Reshaping a nanobody against ribonuclease P protein component 1

A proline near the N terminus of ribonuclease P protein component 1 offers a small, rigid, nonpolar surface for a binder to lean on. Beside it lie a polar glutamine and a β strand with backbone groups available for pairing. The starting nanobody covers this site, chiefly with CDR2. All structures here are predictions, and every effect on binding is computed from them, with nothing measured.

Target: MITPQNILRHELTGLDVRVEQAQNQYLNGISGLVVRETRHMVFVKTGTGVKKVAKKGVIFRFTLPSGKRVDVTGAVLDMAPEKRINMRIKR

Starting nanobody: QVQLQESGGGLVQAGGSLRLSCAASGHTLSNYWMGWFRQAPGKEREFVGAINSGGTIRSYADSVKDRFTISRDNAKNTVYLEMNNLKPEDTAVYYCAAGLEDIDIDFDPDNIDYWGQGTQVTVSS

Predicted starting complex, target first:
């Protein structure tokens, strides 16, 4: 189950997302369903079509199945999804 | 030993704002989520929000969405909760909390390593 603590190790496809803050003001408020993720981009299905959103320069707000809202600085997502999901956490 | 000290609580009218602070003493909590829980009389302690050590992930309960902002100043070993548009249902004792940053450990009361003493927030209508 996805949590705020494990979200960086989780694939993002299928999550509800909103662009909460973006350096490119035209990205602000884009919201919908994550349908694809690449190394540098998140693709969001909106009511008007699929939008391509760069990970860097953006704060994403995800809504988790638990109902929690999670703001993630996009720069920490800016890597290949398979690499990110396999990152180690040291104690 | 680590001690957490909350400040900034008080009485405020509905629609008002408060900023809570929580300073950690003892040693740096560099691998810890820090955050806030609250407890109203007769209710269980509930999650409000948390922020990871790097400040890159912030989580919030649905009940406080868009009204509360959590932030962290690691140089001061302090976490903040900025509360806006306060409502009477926000009335509670607010507790600072720190829990080990681990992908398998949820930020739940059972997993919290350090608790503050609590600060009262009262929102009058």

Numbering is sequential along each chain and follows no antibody scheme. Every substitution is in the nanobody, and each mutant is compared with the parent sequence, the best design up to that point.

Changing Trp33 to Glu and Ser59 to Arg is predicted to be very harmful. In the parent, Trp33 of CDR1 rests on target Pro4 and Gln5, and Ser59 of CDR2 also touches Pro4. The mutant has no reliable pose, perhaps because charges are poor partners for a proline ring.

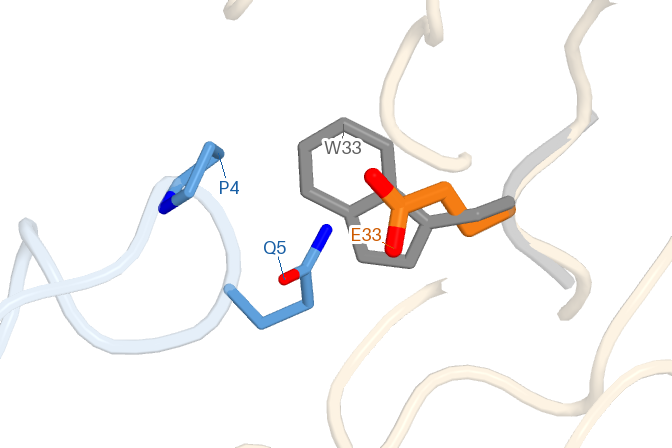
Trp33 to Glu, overlaid on the parent's pose near Pro4 and Gln5, with the old side chain gray, the new one orange and target residues blue. Dashes in these pictures mark polar contacts in a single prediction; the discussion ignores those that don't recur across predictions.

Thr56 to His with Arg58 to Leu ranks far worse. The original CDR2 residues hydrogen-bond, backbone to backbone, with target Thr73 and Asp71 respectively. New side chains could in principle keep such bonds, but the mutant cannot be placed with confidence.

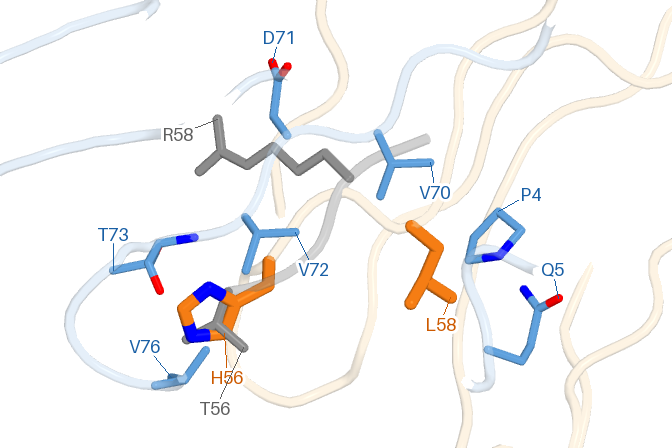
Thr56 to His and Arg58 to Leu, overlaid on the parent's pose beside target Asp71, Thr73 and Val76.

Ile57 to Ser plus Ile105 to Tyr gives a large predicted loss. Ile57 lies against target Leu8, while Ile105 of CDR3 only grazes target Gln5. No dependable pose emerges; serine may be too small and polar to cover the leucine.

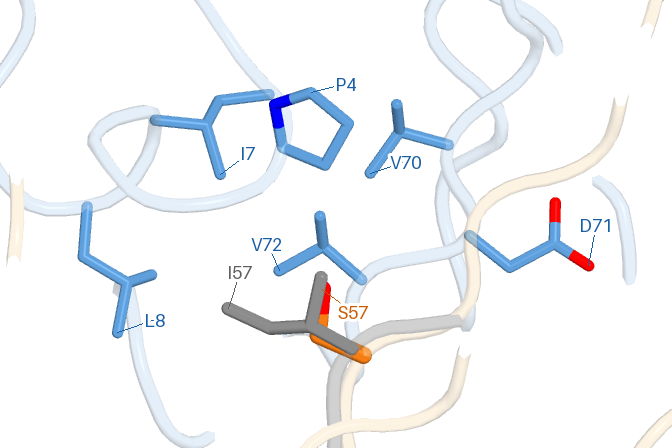
Ile57 to Ser, overlaid on the parent's pose near target Leu8 and Val72.

With Thr56 to Val and Ser59 to His, the predicted effect is strongly negative. Valine keeps threonine's shape but lacks its hydroxyl, and histidine adds bulk where serine meets target Pro4. The pose is too uncertain to separate these effects.

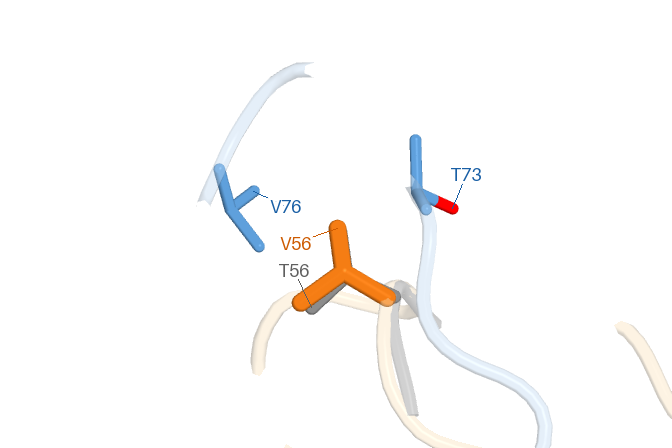
Thr56 to Val, with target Thr73 and Val76.

Trp33 to Gln, Ile57 to Asn and Arg58 to Asp together are far inferior by the score, again without a trustworthy pose. Plausibly, polar amides cover target Pro4 and Leu8 poorly, and the new aspartate repels target Asp71.

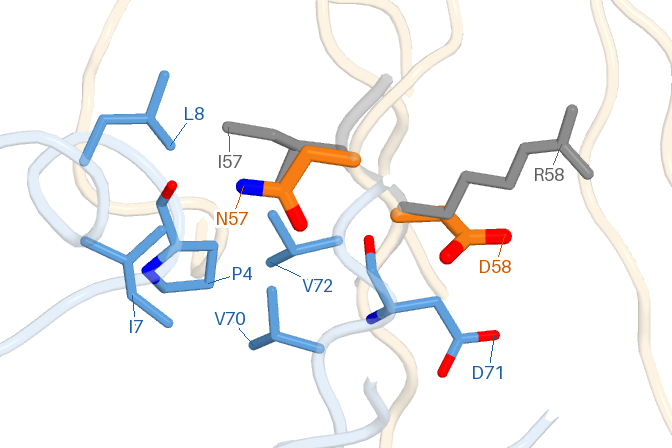
Ile57 to Asn and Arg58 to Asp, overlaid on the parent's pose near target Leu8 and Asp71.

Pairing Thr56 to Val with Phe107 to Trp ranks much worse. Thr56 nestles against target Thr73 and Val76, whereas Phe107 of CDR3 hardly reaches target Gln5. With no settled pose, the cause stays open, and the starting design remains the parent.

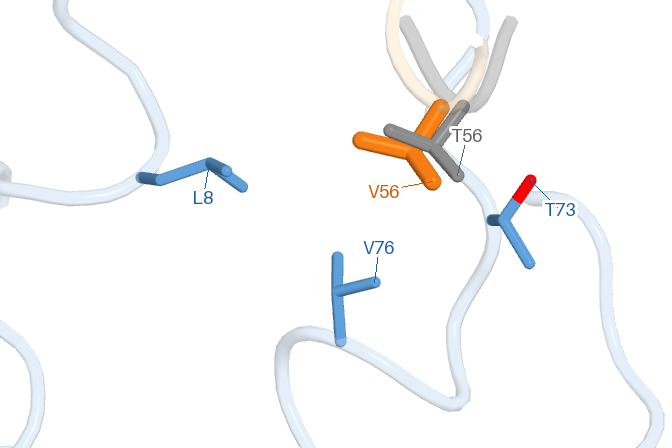
Thr56 to Val among target Leu8, Thr73 and Val76.

Ser59 to Tyr with Asp110 to Glu is predicted to be helpful. Where serine touches only target Pro4, tyrosine also reaches Lys68 and Val70 and hydrogen-bonds to Gln5. Framework Phe47 loses its contact with target Lys68, and Tyr60 its backbone bond to target Arg69. Position 110 has no steady contact either way, so tyrosine is the likelier contributor. Both substitutions enter the parent sequence.

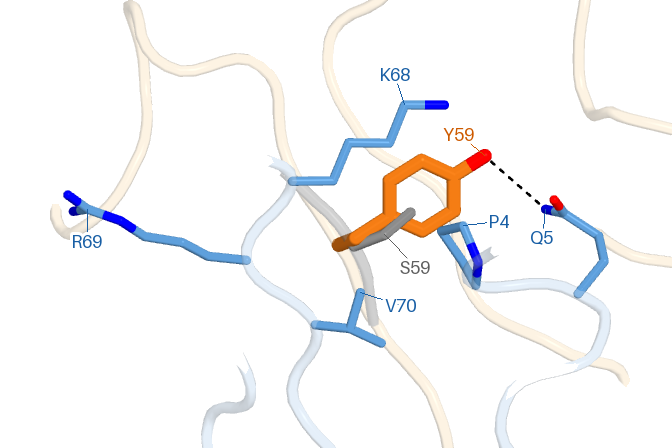
Ser59 to Tyr among target Pro4, Gln5, Lys68 and Val70.

Thr56 to Trp, Ile103 to Gln and Ile105 to Tyr bring a predicted loss. Trp56 keeps the threonine's contacts, and Tyr105 remains peripheral. In CDR3, Gln103 holds target Asn6 and Arg9 but gives up Gln5 and Arg88. New contacts appear elsewhere, so the reason for the loss is unclear.

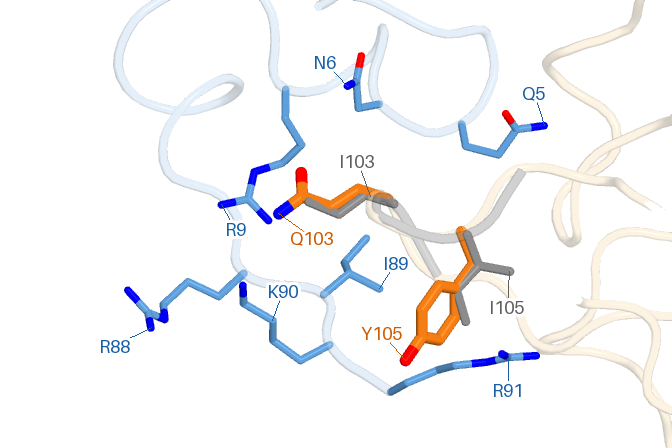
Ile103 to Gln and Ile105 to Tyr near target Gln5, Asn6, Arg9 and Arg88.

Arg58 to Lys with Asp106 to Glu is superior by the score. Lysine preserves the positive charge and the backbone bond to target Asp71, while the longer glutamate in CDR3 turns a glancing touch on target Thr3 into packing. Thr56 gains a further hydrogen bond to target Thr73, and framework Asp62 forms a salt bridge with target Arg69. Either substitution could be responsible, and both are carried forward.

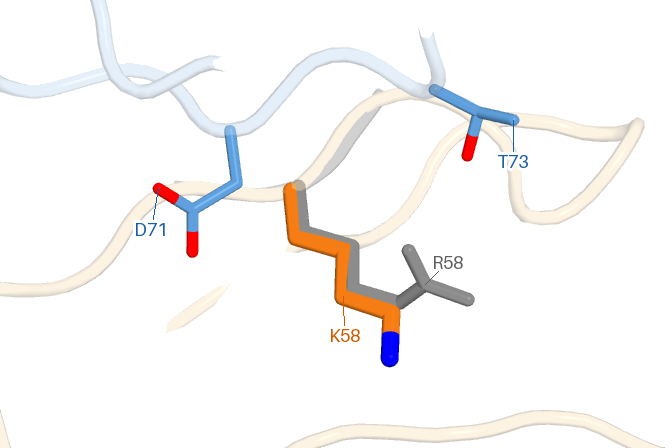
Arg58 to Lys beside target Asp71 and Thr73.

Returning Tyr59 to Ser, alongside Leu100 to Tyr and Ile105 to Val, is predicted to be very harmful. Serine keeps target Pro4 but loses Val70 and the bond to Gln5, and the CDR3 replacements merely skim the target. Phe47 and Tyr60 recover their old contacts, apparently without making up the difference.

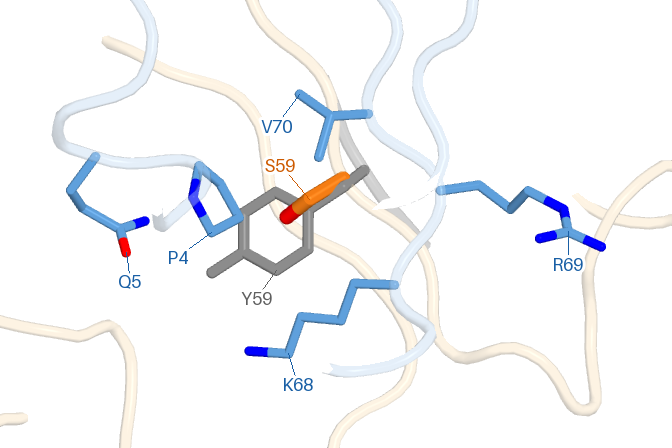
Tyr59 to Ser, with target Pro4, Gln5 and Val70.

Trp33 to Met with Tyr59 to Phe ranks far below the parent. Methionine leaves target Pro4 and scarcely meets Gln5. Phenylalanine still covers target Pro4 and Val70 but has no hydroxyl to bond with Gln5. Both changes thin the contact with the same patch, which may explain the large drop.

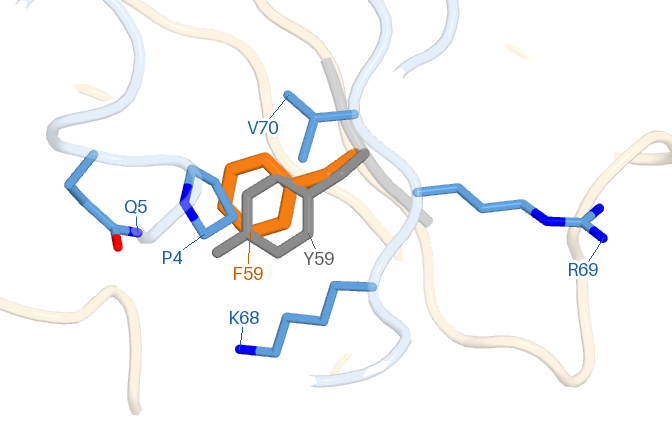
Tyr59 to Phe, with target Pro4, Gln5 and Val70.

For Thr56 to Ile, Tyr59 to Phe and Glu106 to Arg, the predicted effect is again strongly negative. Ile56 retains the backbone pairing with target Thr73 but not the extra hydrogen bond. Phe59 lacks the bond to target Gln5, and Arg106 leaves target Thr3, so the cost may be shared.

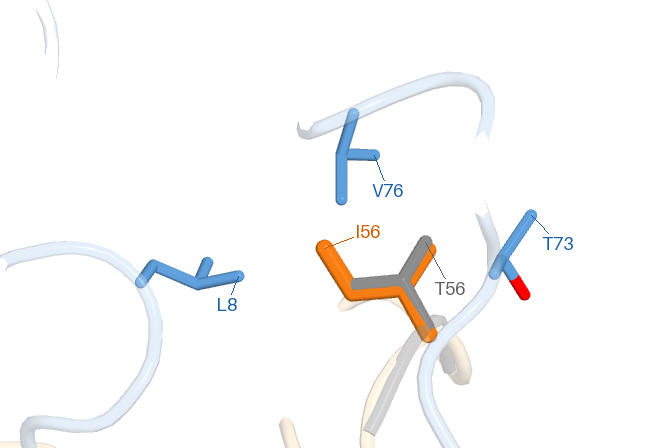
Thr56 to Ile near target Leu8, Thr73 and Val76.

A large predicted loss follows Gly55 to Pro, Tyr59 to Val and Ile103 to Met. Valine packs against target Pro4, Lys68 and Val70 without bonding to Gln5, hinting that packing alone is insufficient. However, Met103 also trades target Gln5 for Arg9, and proline, with no steady contact, may constrain CDR2.

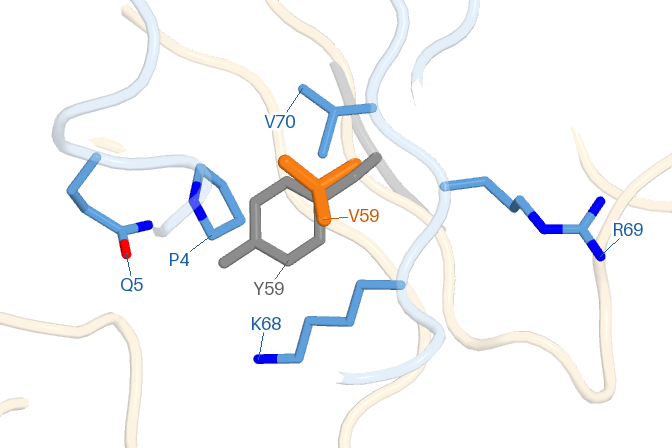
Tyr59 to Val among target Pro4, Gln5, Lys68 and Val70.

Trp33 to Phe with Gly55 to Asp is inferior by the score. The smaller ring keeps target Gln5 but no longer reaches Pro4, suggesting that size matters as well as aromatic character. Asp55, like glycine, only brushes target Thr73, while Thr56 loses its extra bond there.

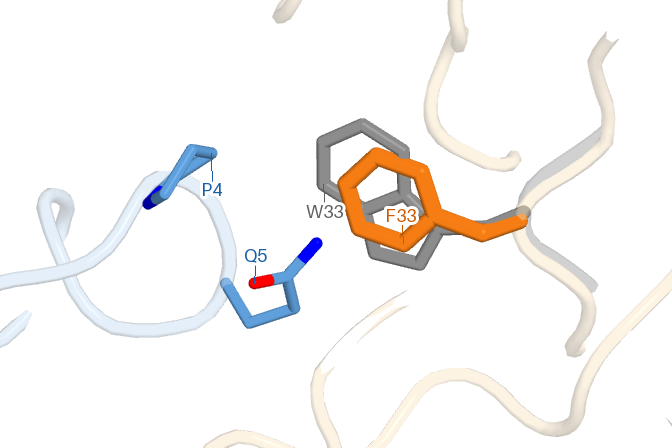
Trp33 to Phe beside target Pro4 and Gln5.

Gly55 to Met, Tyr59 to Phe and Asp102 to Ala rank much worse. Positions 55 and 102 stay marginal, and phenylalanine again packs without bonding to target Gln5. Ile103 also loses that glutamine, and Thr56 its extra bond. The recurring pattern points to the tyrosine hydroxyl, although no mutant tests it alone.

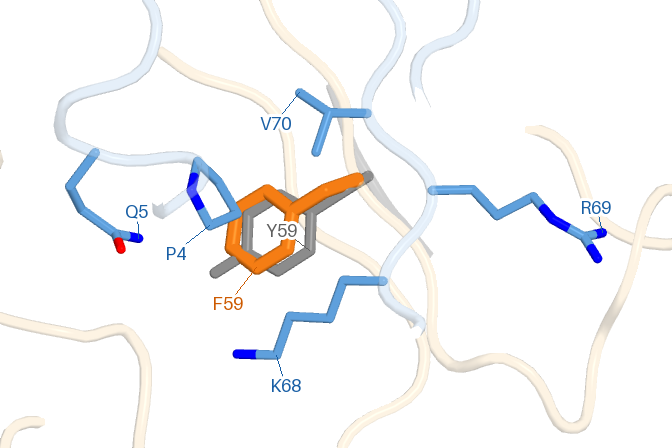
Tyr59 to Phe near target Pro4, Gln5, Lys68 and Val70.

Leu100 to Arg, Ile103 to Ser and Ile105 to Arg yield a predicted gain. Serine keeps target Asn6 but surrenders Gln5 and Ile89, and neither arginine makes a firm contact. Framework Asp66 no longer sits near the like-charged target Glu20, but otherwise the contacts do little to explain the result. All these substitutions join the parent sequence.

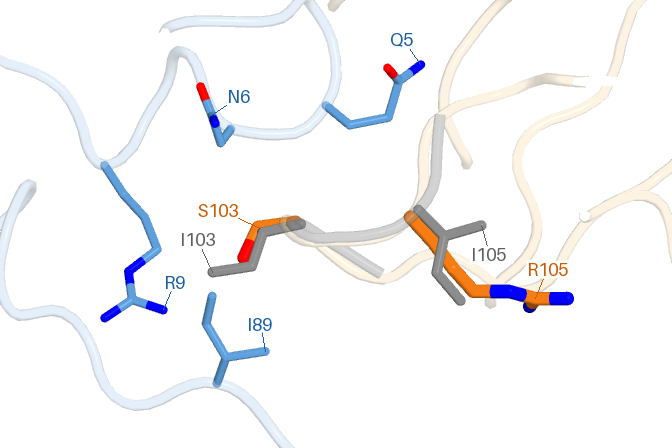
Ile103 to Ser and Ile105 to Arg near target Gln5, Asn6 and Ile89.

Trp33 to Asp, Asp102 to Leu and Arg105 to Ile are predicted to be very harmful. Aspartate abandons target Pro4 and Gln5, and Ile105 has no steady contact. Leu102 does pack on target Gln5, but Asp62 loses its salt bridge and Thr56 its extra bond. Removing the tryptophan's broad ring is a plausible cause.

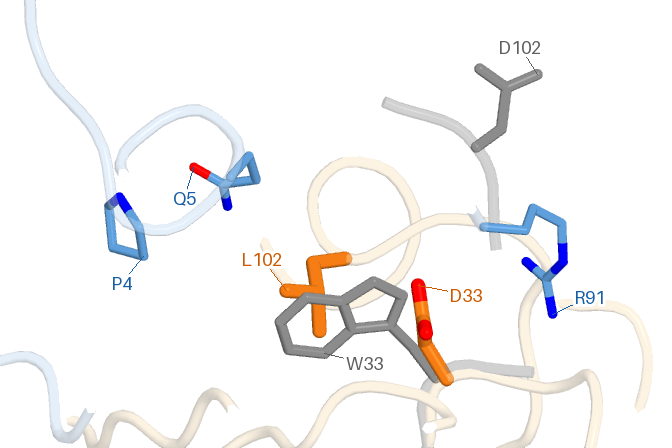
Asp102 to Leu and Trp33 to Asp near target Pro4, Gln5 and Arg91, with the parent overlaid on the mutant's pose.

Arg105 to Thr with Phe107 to Asn is far inferior by the score. Both original residues only graze target Gln5; Thr105 still does, while Asn107 makes no lasting contact. Ser103 loses target Asn6. Such small changes hardly account for the drop, though the original side chains might support the shape of CDR3.

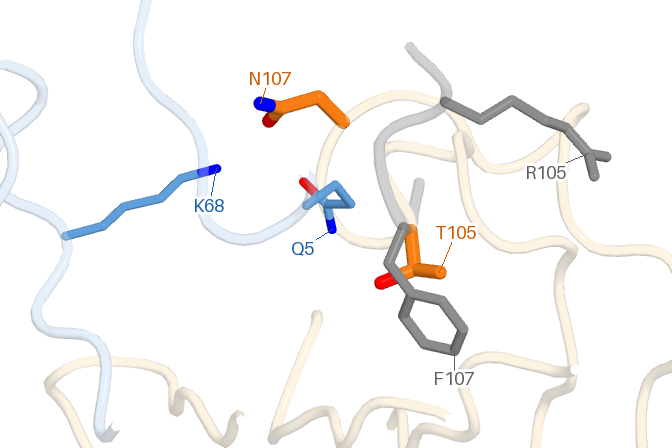
Phe107 to Asn and Arg105 to Thr near target Gln5 and Lys68, with the parent overlaid on the mutant's pose.

Gly55 to Ala with Thr56 to His is predicted to be harmless, ranking about level with the parent. Alanine stays at the rim, and histidine reproduces the hydrogen bonds to target Thr73 and the packing on Thr73 and Val76. Threonine thus seems replaceable in this background, but the parent is retained.

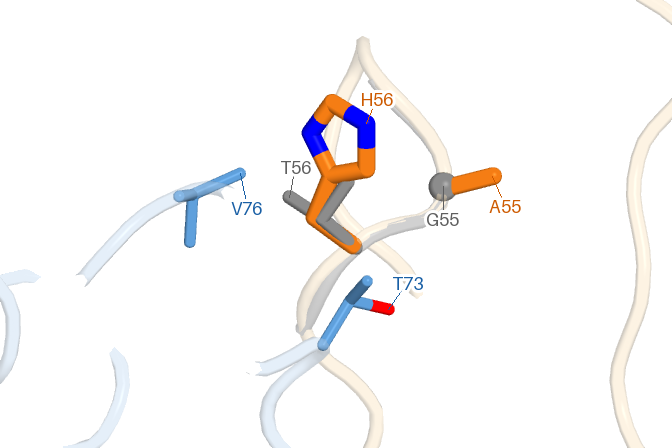
Thr56 to His and Gly55 to Ala beside target Thr73 and Val76.

The best design carries Lys58, Tyr59, Arg100, Ser103, Arg105, Glu106 and Glu110. It ranks far better than the start, and its interface is predicted with confidence.

Final nanobody: QVQLQESGGGLVQAGGSLRLSCAASGHTLSNYWMGWFRQAPGKEREFVGAINSGGTIKYYADSVKDRFTISRDNAKNTVYLEMNNLKPEDTAVYYCAAGREDSDREFDPENIDYWGQGTQVTVSS

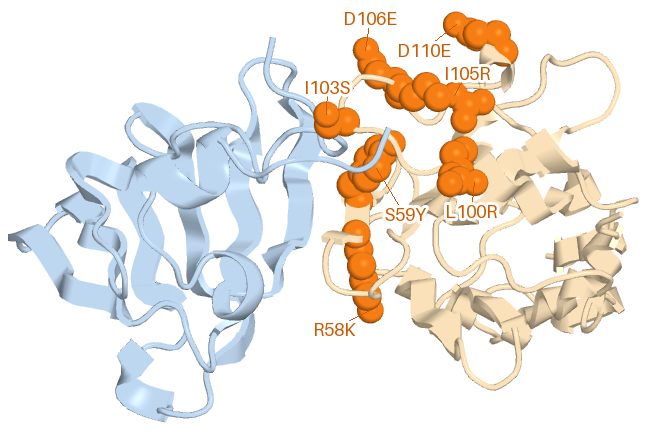
The final complex, with the target pale blue, the nanobody pale orange and side chains that differ from the start as orange spheres.

The predictions favor large aromatic side chains over target Pro4 and Gln5: tryptophan at binder position 33, and tyrosine at 59, where the ring also covers target Lys68 and Val70 and the hydroxyl can bond to Gln5. They favor CDR2 backbone pairing with target Asp71 and Thr73, with threonine or histidine at 56, nonpolar isoleucine at 57 against target Leu8 and Val72, and a basic residue at 58. In the final model, the binder's acidic Asp62, Asp66 and Glu106 meet target Arg69, Arg61 and Lys68 respectively, and a small serine suffices at 103.

The predictions argue against shrinking or charging position 33, removing the tyrosine at 59, making 57 polar, or assuming that lightly contacting CDR3 residues such as Phe107 are free to change. Because every mutant combines substitutions, these preferences remain inferences from recurring patterns.